# Mutations in a nanobody designed against PqqD

The target is coenzyme PQQ synthesis protein D (PqqD) from Streptosporangiaceae.

Target sequence: MSYVRHPQVLWDDVDGQLVLCHTETAQYYELNPMGEKLWRACDGIDLEAMTRLLAETHPEVDLASLAGDVRSYVATLLEENLLCLREG

Starting nanobody, numbered sequentially like the target: QVQLVESGGGLVQVGGSLRLSCVVSGSTGRNYYMGWYRQAPGKRREMVADINSYPPGDYAGSVKGRFTISRDNAKKTSYLQMNNVKPEDTGVYYCRLDFVRIYWGQGTQVTVSS

Structure prediction before any mutation:
Amino acid sequence: MSYVRHPQVLWDDVDGQLVLCHTETAQYYELNPMGEKLWRACDGIDLEAMTRLLAETHPEVDLASLAGDVRSYVATLLEENLLCLREG
Amino acid sequence: QVQLVESGGGLVQVGGSLRLSCVVSGSTGRNYYMGWYRQAPGKRREMVADINSYPPGDYAGSVKGRFTISRDNAKKTSYLQMNNVKPEDTGVYYCRLDFVRIYWGQGTQVTVSS
Repeated sequence: MSYVRHPQVLWDDVDGQLVLCHTETAQYYELNPMGEKLWRACDGIDLEAMTRLLAETHPEVDLASLAGDVRSYVATLLEENLLCLREG
Repeated sequence: QVQLVESGGGLVQVGGSLRLSCVVSGSTGRNYYMGWYRQAPGKRREMVADINSYPPGDYAGSVKGRFTISRDNAKKTSYLQMNNVKPEDTGVYYCRLDFVRIYWGQGTQVTVSS
């Protein structure tokens, strides 16, 4: 199971902050640095690959804690309709 | 829904110490950034200290070496330890949570007296 950015979400850097606008709901979002990194990688990536991506820059954090953080953040992005699930 | 509750503000003498707390309620997971901002009378709200998901924190130059930000992920709480306080530290201190959205607390007053 992999994740892609929702096609109706626009995003851009504004003064070093990643800002998202969901055009269907007119809601704005400002992602934290972990969320930005995950968001940019969501072009057909799965949770395991996301966890490995973050582990490269956080070697002192145990992998299970990092996987939990990834799962929680992605779940919130899904709840806000910012990501889509893709099979394959 | 996410809510932030600050506590620990009050009156403190110049050179003294005070510890502020910010408790997060609601569902946010563990990966959020917390920060402390302050607003002095007649001035704009300014960043004081900021911590990402993992130490160390970032600090405004005026508080560096005197203030320490920390977090307890199990209690979903951020702390601001204020040491060697100065009159210019007087103001309302606001907790900020940066997750998918930015959330603010209601603020807690800190007054430094001589």

All structures here are computed, and every change in binding is a prediction rather than a measurement.

## V100I

The first candidate carries V100I in CDR3 and ranks higher than the starting design. Binder Val100 rests against target Tyr29, Tyr73, Thr76 and Leu77, with a main-chain hydrogen bond to Glu30. Isoleucine keeps that bond and trades the Leu77 contact for Leu31 and Glu80. Its extra carbon probably fills this largely hydrophobic site better, and the candidate becomes the incumbent.

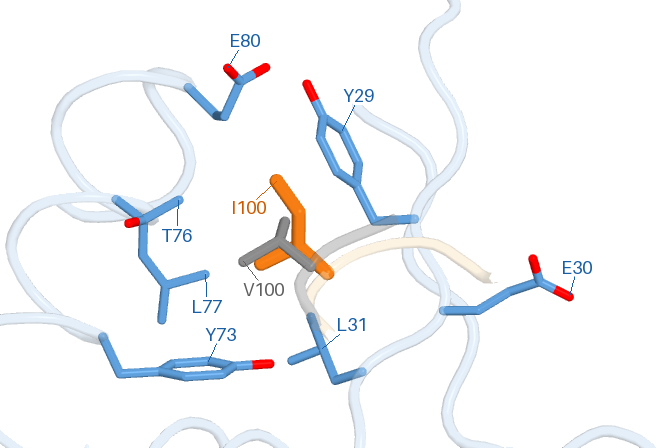
V100I, with the old side chain in gray, the new one in orange, and target residues including Tyr29, Leu31, Tyr73 and Thr76 in blue. Only one of the repeated predictions is pictured each time, with dashes for its possible hydrogen bonds; some don't hold up in repeat predictions, and the text doesn't count them.

## Y32Q/Y54H

Combining Y32Q in CDR1 with Y54H in CDR2 is strongly disfavored by the calculation. In the incumbent, binder Tyr32 only grazes target Asn32, whereas binder Tyr54 lies against His58 and Val61 and hydrogen-bonds to Asp69. The candidate has no reliable pose. Position 54 has more contacts to lose, but the two mutations cannot be separated.

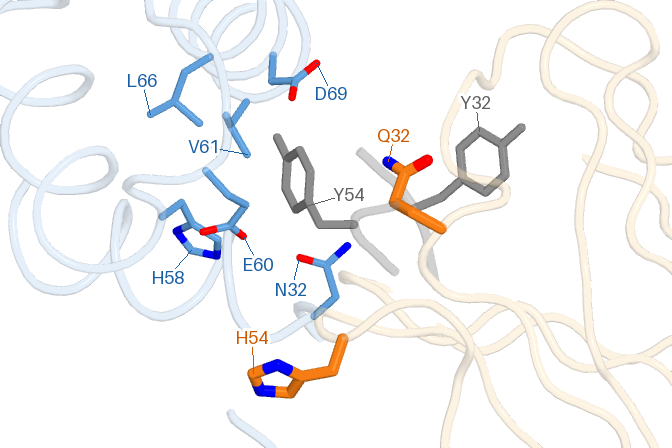
Y32Q/Y54H laid onto the incumbent's pose, near target Asn32, His58, Val61 and Asp69.

## Y33L

With Y33L in CDR1, the design ranks lower. The binder's tyrosine ring lies against target Asn32 and Pro33, while leucine forms no persistent contact. Losing that packing may contribute on this background, and Tyr33 stays.

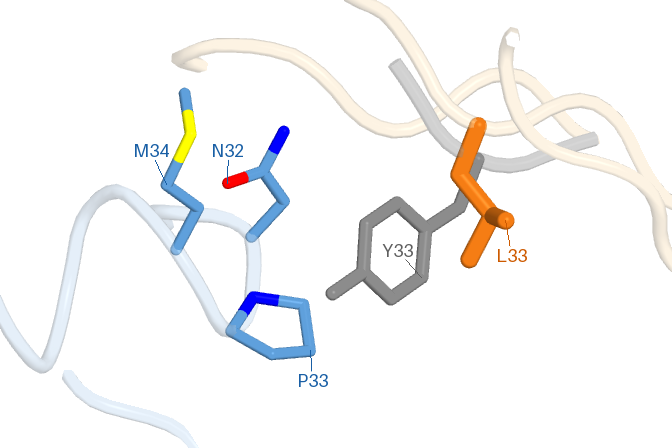
Y33L beside target Asn32, Pro33 and Met34.

## D98W

The calculation favors D98W in CDR3. Binder Asp98 offers only a backbone hydrogen bond to target Asn32. Tryptophan preserves it, packs against Gln17, Leu31, Asn32 and Pro33, and adds a hydrogen bond to the Glu30 backbone. The indole seems well suited here, since it combines a broad nonpolar face with a hydrogen-bond donor. Binder Arg30 also gains contact with target Ser72, and D98W is carried forward.

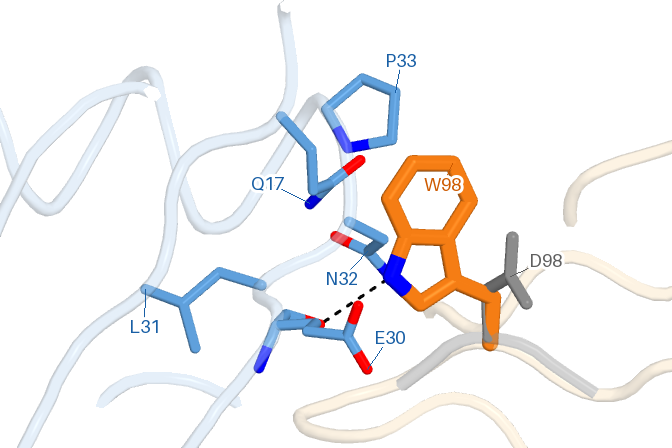
D98W with target Gln17, Glu30, Leu31, Asn32 and Pro33.

## W98F/F99M

The CDR3 pair W98F/F99M ranks far lower, and the complex cannot be modelled with confidence. Phenylalanine at binder position 98 lacks the indole's donor, while methionine at 99 removes a ring that rests on target Tyr73 and Thr76. Either loss could unsettle the loop, and the incumbent is retained.

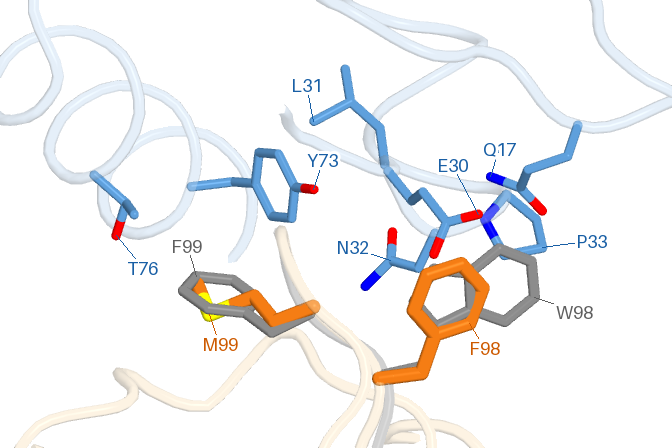
W98F/F99M near target Glu30, Asn32, Pro33, Tyr73 and Thr76.

## Y54D/I100K

Together, Y54D in CDR2 and I100K in CDR3 place the candidate far below the incumbent. No dependable pose emerges, so the explanation rests on chemistry. Aspartate would replace a ring that contacts target His58, Val61 and Leu66, and would bring negative charge near Asp69. Lysine would put a charge into the largely nonpolar site occupied by binder Ile100. Their individual costs are unknown.

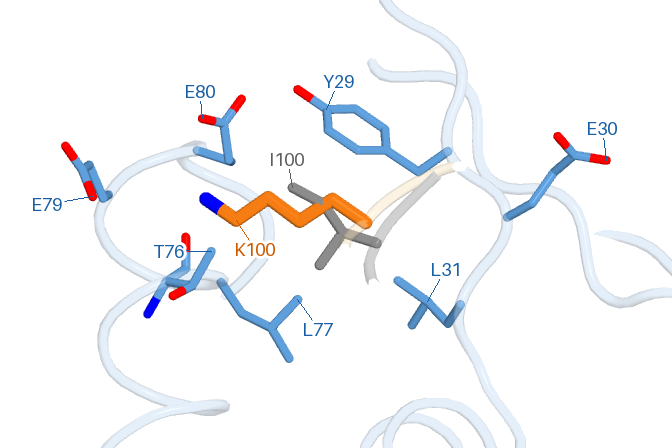
I100K laid onto the incumbent's pose, near target Tyr29, Leu31, Thr76 and Glu80.

## N31G/Y54F

N31G in CDR1, joined by Y54F in CDR2, ranks higher. Binder Gly31 keeps the backbone hydrogen bond to target Asn32 but gives up the asparagine's packing on Met34 and Asp69. Binder Phe54 stays against Val61 and Leu66, losing the His58 contact and the hydrogen bond to Asp69.

Neighboring binder residues take up new contacts. Ser53 now hydrogen-bonds to target Asp69, and Arg30 packs against that aspartate and bonds to the Ser65 backbone, although Ile102 loses contact with target Glu30. The smaller side chains may let the two loops settle more favorably. Neither mutation can be credited alone, and both enter the incumbent.

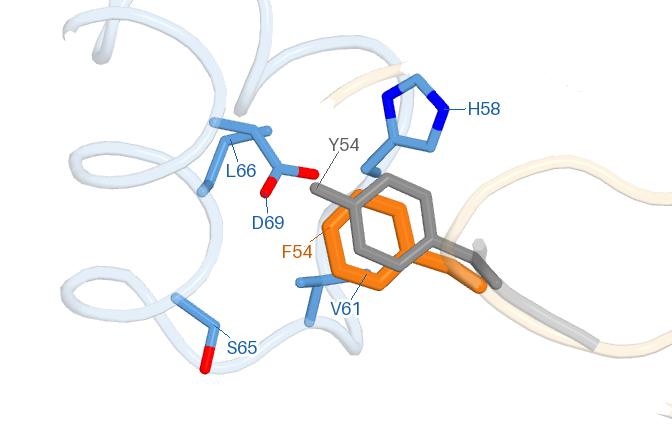
Y54F with target His58, Val61, Ser65, Leu66 and Asp69.

## P55G/F99H

The candidate bearing P55G in CDR2 and F99H in CDR3 is favored by the calculation. Binder position 55 has no lasting target contact as either proline or glycine. Binder His99 reproduces the phenylalanine's interactions, with backbone hydrogen bonds to target Asn32 and Tyr73 and packing on Tyr73 and Thr76. The only addition is contact between binder Phe54 and target Asp69, so the contacts explain little of the gain. Both mutations are kept.

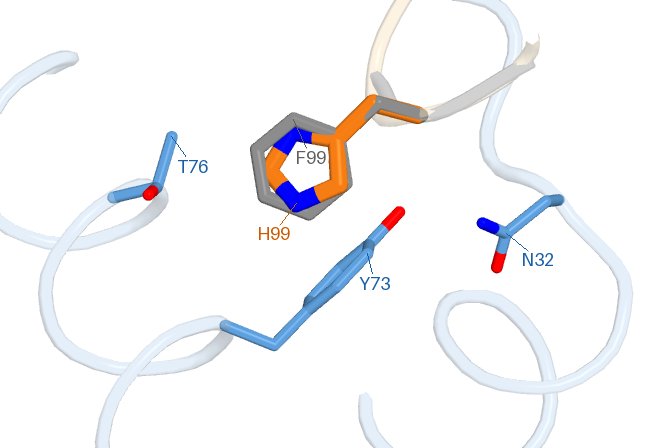
F99H beside target Asn32, Tyr73 and Thr76.

## I100N

Introducing I100N in CDR3 makes the design rank far lower. Binder Ile100 sits among target Tyr29, Leu31, Tyr73, Thr76 and Glu80, whereas the asparagine candidate has no trustworthy pose. An amide would probably shed water here without finding adequate hydrogen-bond partners. Taken with the valine and lysine candidates, this suggests a need for a nonpolar side chain.

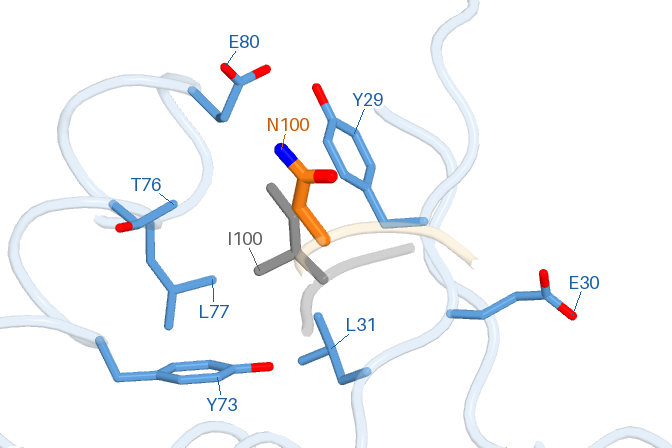
I100N laid onto the incumbent's pose, among target Tyr29, Leu31, Tyr73, Thr76 and Leu77.

## R101D

The CDR3 charge reversal R101D is heavily disfavored. Binder Arg101 lies along target Tyr29 and hydrogen-bonds to Gln27 and the Tyr28 backbone. Aspartate merely brushes the two tyrosines, and binder Arg30 loses its bond to the target's Ser65 backbone. The short acid probably lacks both the reach and the donors that this strand calls for, so arginine remains.

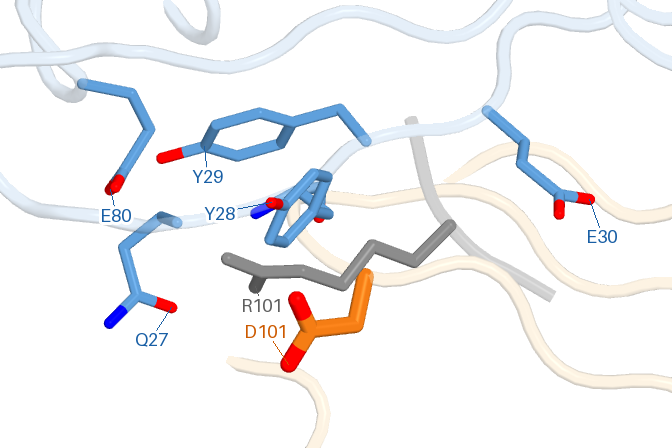
R101D near target Gln27, Tyr28, Tyr29 and Glu30.

## Y33D

Y33D in CDR1 leaves the ranking about the same. Aspartate keeps contact with target Asn32 but not Pro33, and binder Ser53 loses its hydrogen bond to target Asp69. These interactions appear dispensable on this background, but without a gain the incumbent stands.

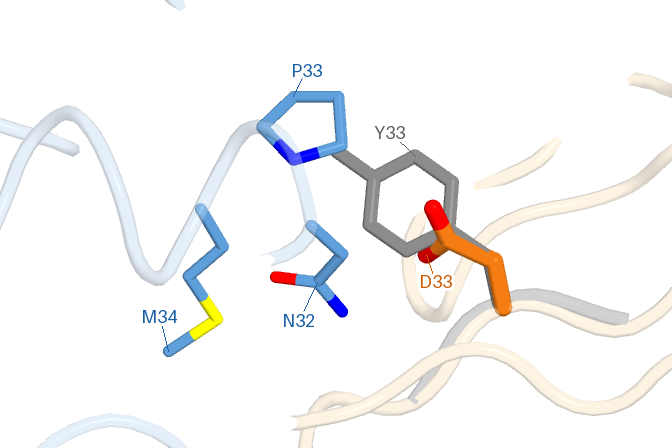
Y33D beside target Asn32, Pro33 and Met34.

## G29A

The calculation is essentially indifferent to G29A in CDR1. Glycine and alanine both make only glancing contact with target Ser72 and Thr76. The added methyl group seems neither to fill a cavity nor to clash, and it is not adopted.

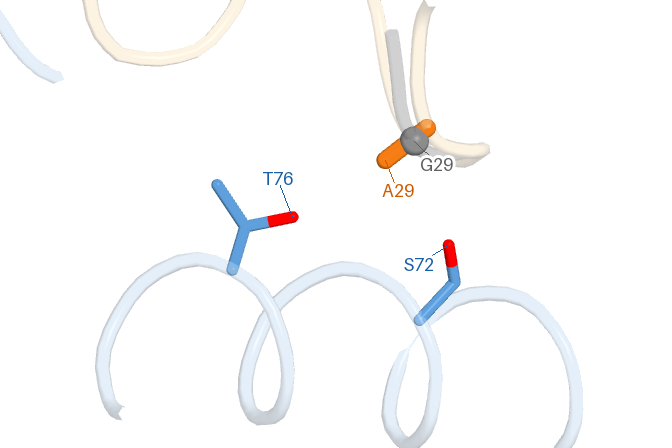
G29A near target Ser72 and Thr76.

## Y33N

A candidate with Y33N in CDR1 ranks about level with the incumbent. Asparagine replaces the ring's packing on target Asn32 and Pro33 with a hydrogen bond to Asn32. A small polar residue apparently serves about as well here, and the incumbent is unchanged.

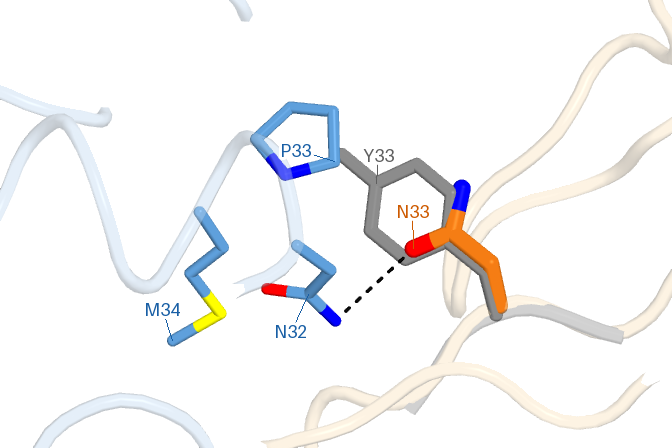
Y33N with target Asn32, Pro33 and Met34.

## Y32L/Y33I

Pairing Y32L with Y33I in CDR1 brings no appreciable change in rank, and neither is kept. Binder Leu32 skims target Asn32 just as tyrosine does, while binder Ile33 retains packing only on Pro33. Position 33 therefore does not seem to require a ring. Leucine, the one disfavored replacement, is also the only one without a steady target contact, although it is tested on an earlier incumbent.

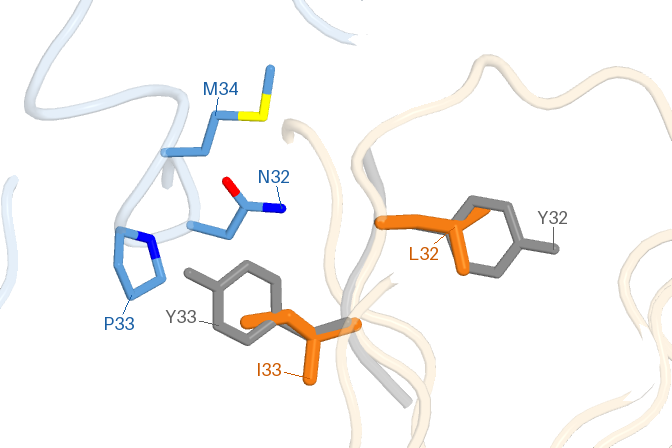
Y32L/Y33I near target Asn32, Pro33 and Met34.

## R30K

With R30K in CDR1, the ranking is practically unaltered. Binder Arg30 forms a salt bridge with target Asp69, hydrogen-bonds to the Ser65 backbone and packs on Gly68, Asp69 and Ser72. Lysine keeps the packing on Asp69 and Ser72 and a backbone hydrogen bond to Ser72, but loses the rest. The salt bridge thus seems less important than it looks, at least while the positive charge remains. The incumbent keeps its arginine.

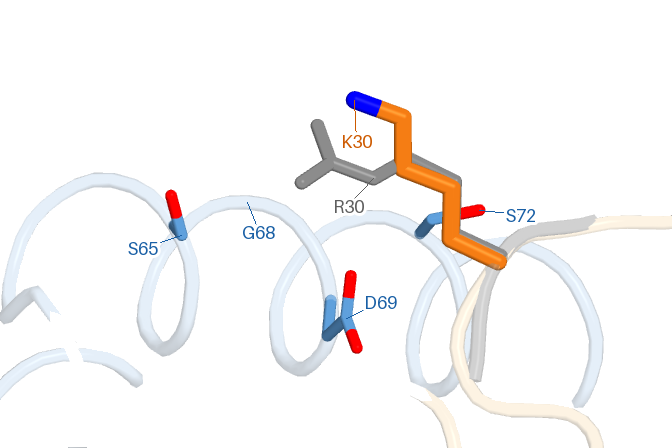
R30K with target Ser65, Gly68, Asp69 and Ser72.

## G31W/F54Y

G31W in CDR1, combined with F54Y in CDR2, ranks far lower. Binder Trp31 keeps the backbone bond to target Asn32 and reaches Met34, Leu38, Leu54, Asp69, Val70 and Tyr73. Binder Tyr54 regains target His58 and the hydrogen bond to Asp69, and also touches Met34. Meanwhile, binder Arg30 loses its bonds to target Ser65 and Ser72 and its packing on Gly68.

The added bulk may force CDR1 out of position, despite the many new contacts. Tryptophan is the likelier cause, since earlier incumbents accommodate Tyr54, but this pair does not isolate it. Neither mutation is retained.

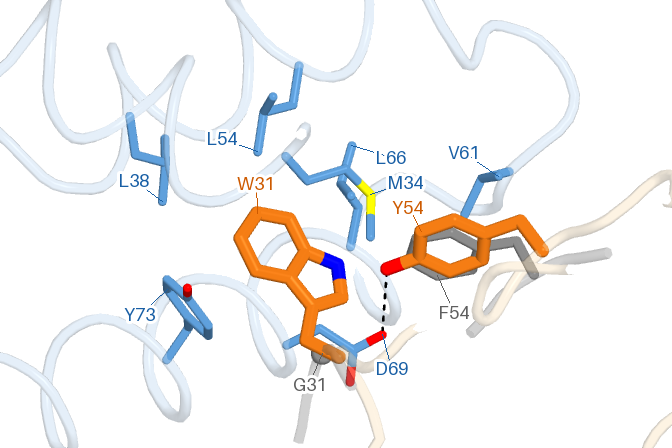
G31W/F54Y among target Met34, Leu38, Val61, Leu66, Asp69 and Tyr73.

## The resulting design

The best design overall carries N31G/Y54F/P55G/D98W/F99H/V100I. It ranks far higher than the starting nanobody, and its interface is predicted with confidence.

Final sequence: QVQLVESGGGLVQVGGSLRLSCVVSGSTGRGYYMGWYRQAPGKRREMVADINSFGPGDYAGSVKGRFTISRDNAKKTSYLQMNNVKPEDTGVYYCRLWHIRIYWGQGTQVTVSS

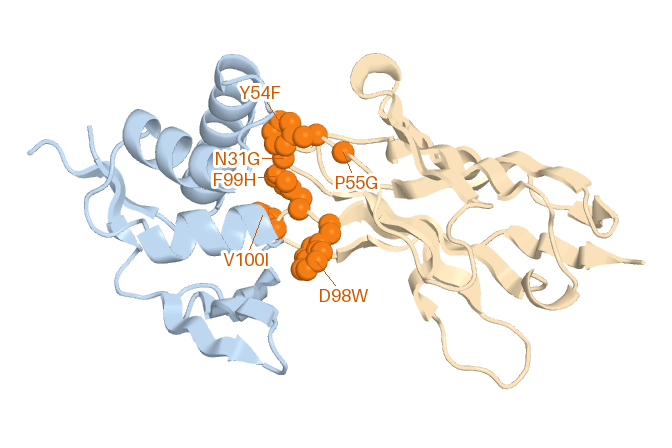
The whole final complex, with the target in pale blue, the binder in pale orange, and side chains that differ from the start as orange spheres.

## What the predictions favor against PqqD

The clearest preferences lie in CDR3, whose backbone bonds to target Glu30 and Asn32. The predictions favor tryptophan at binder position 98, covering target Gln17 and Leu31 to Pro33, and a branched hydrophobic residue at 100, with isoleucine ahead of valine. Position 101 suits a long hydrogen-bond donor such as arginine, directed toward target Gln27 and Tyr28. At 99, histidine and phenylalanine both provide a ring against target Tyr73 and Thr76.

In CDR1 and CDR2, the favored combination is glycine at binder position 31 and phenylalanine at 54, the latter against target Val61 and Leu66. Glycine at 55 is supported only in combination with His99. Arginine and lysine serve about equally at 30, beside target Asp69, while positions 29, 32 and 33 tolerate several substitutions without gain.

The calculations argue against a polar residue at binder position 100, an acid at 101 and, on an early background, leucine at 33. Evidence from paired mutations also cautions against bulk at 31, histidine or aspartate at 54, lysine at 100, and giving up the indole at 98 together with the ring at 99.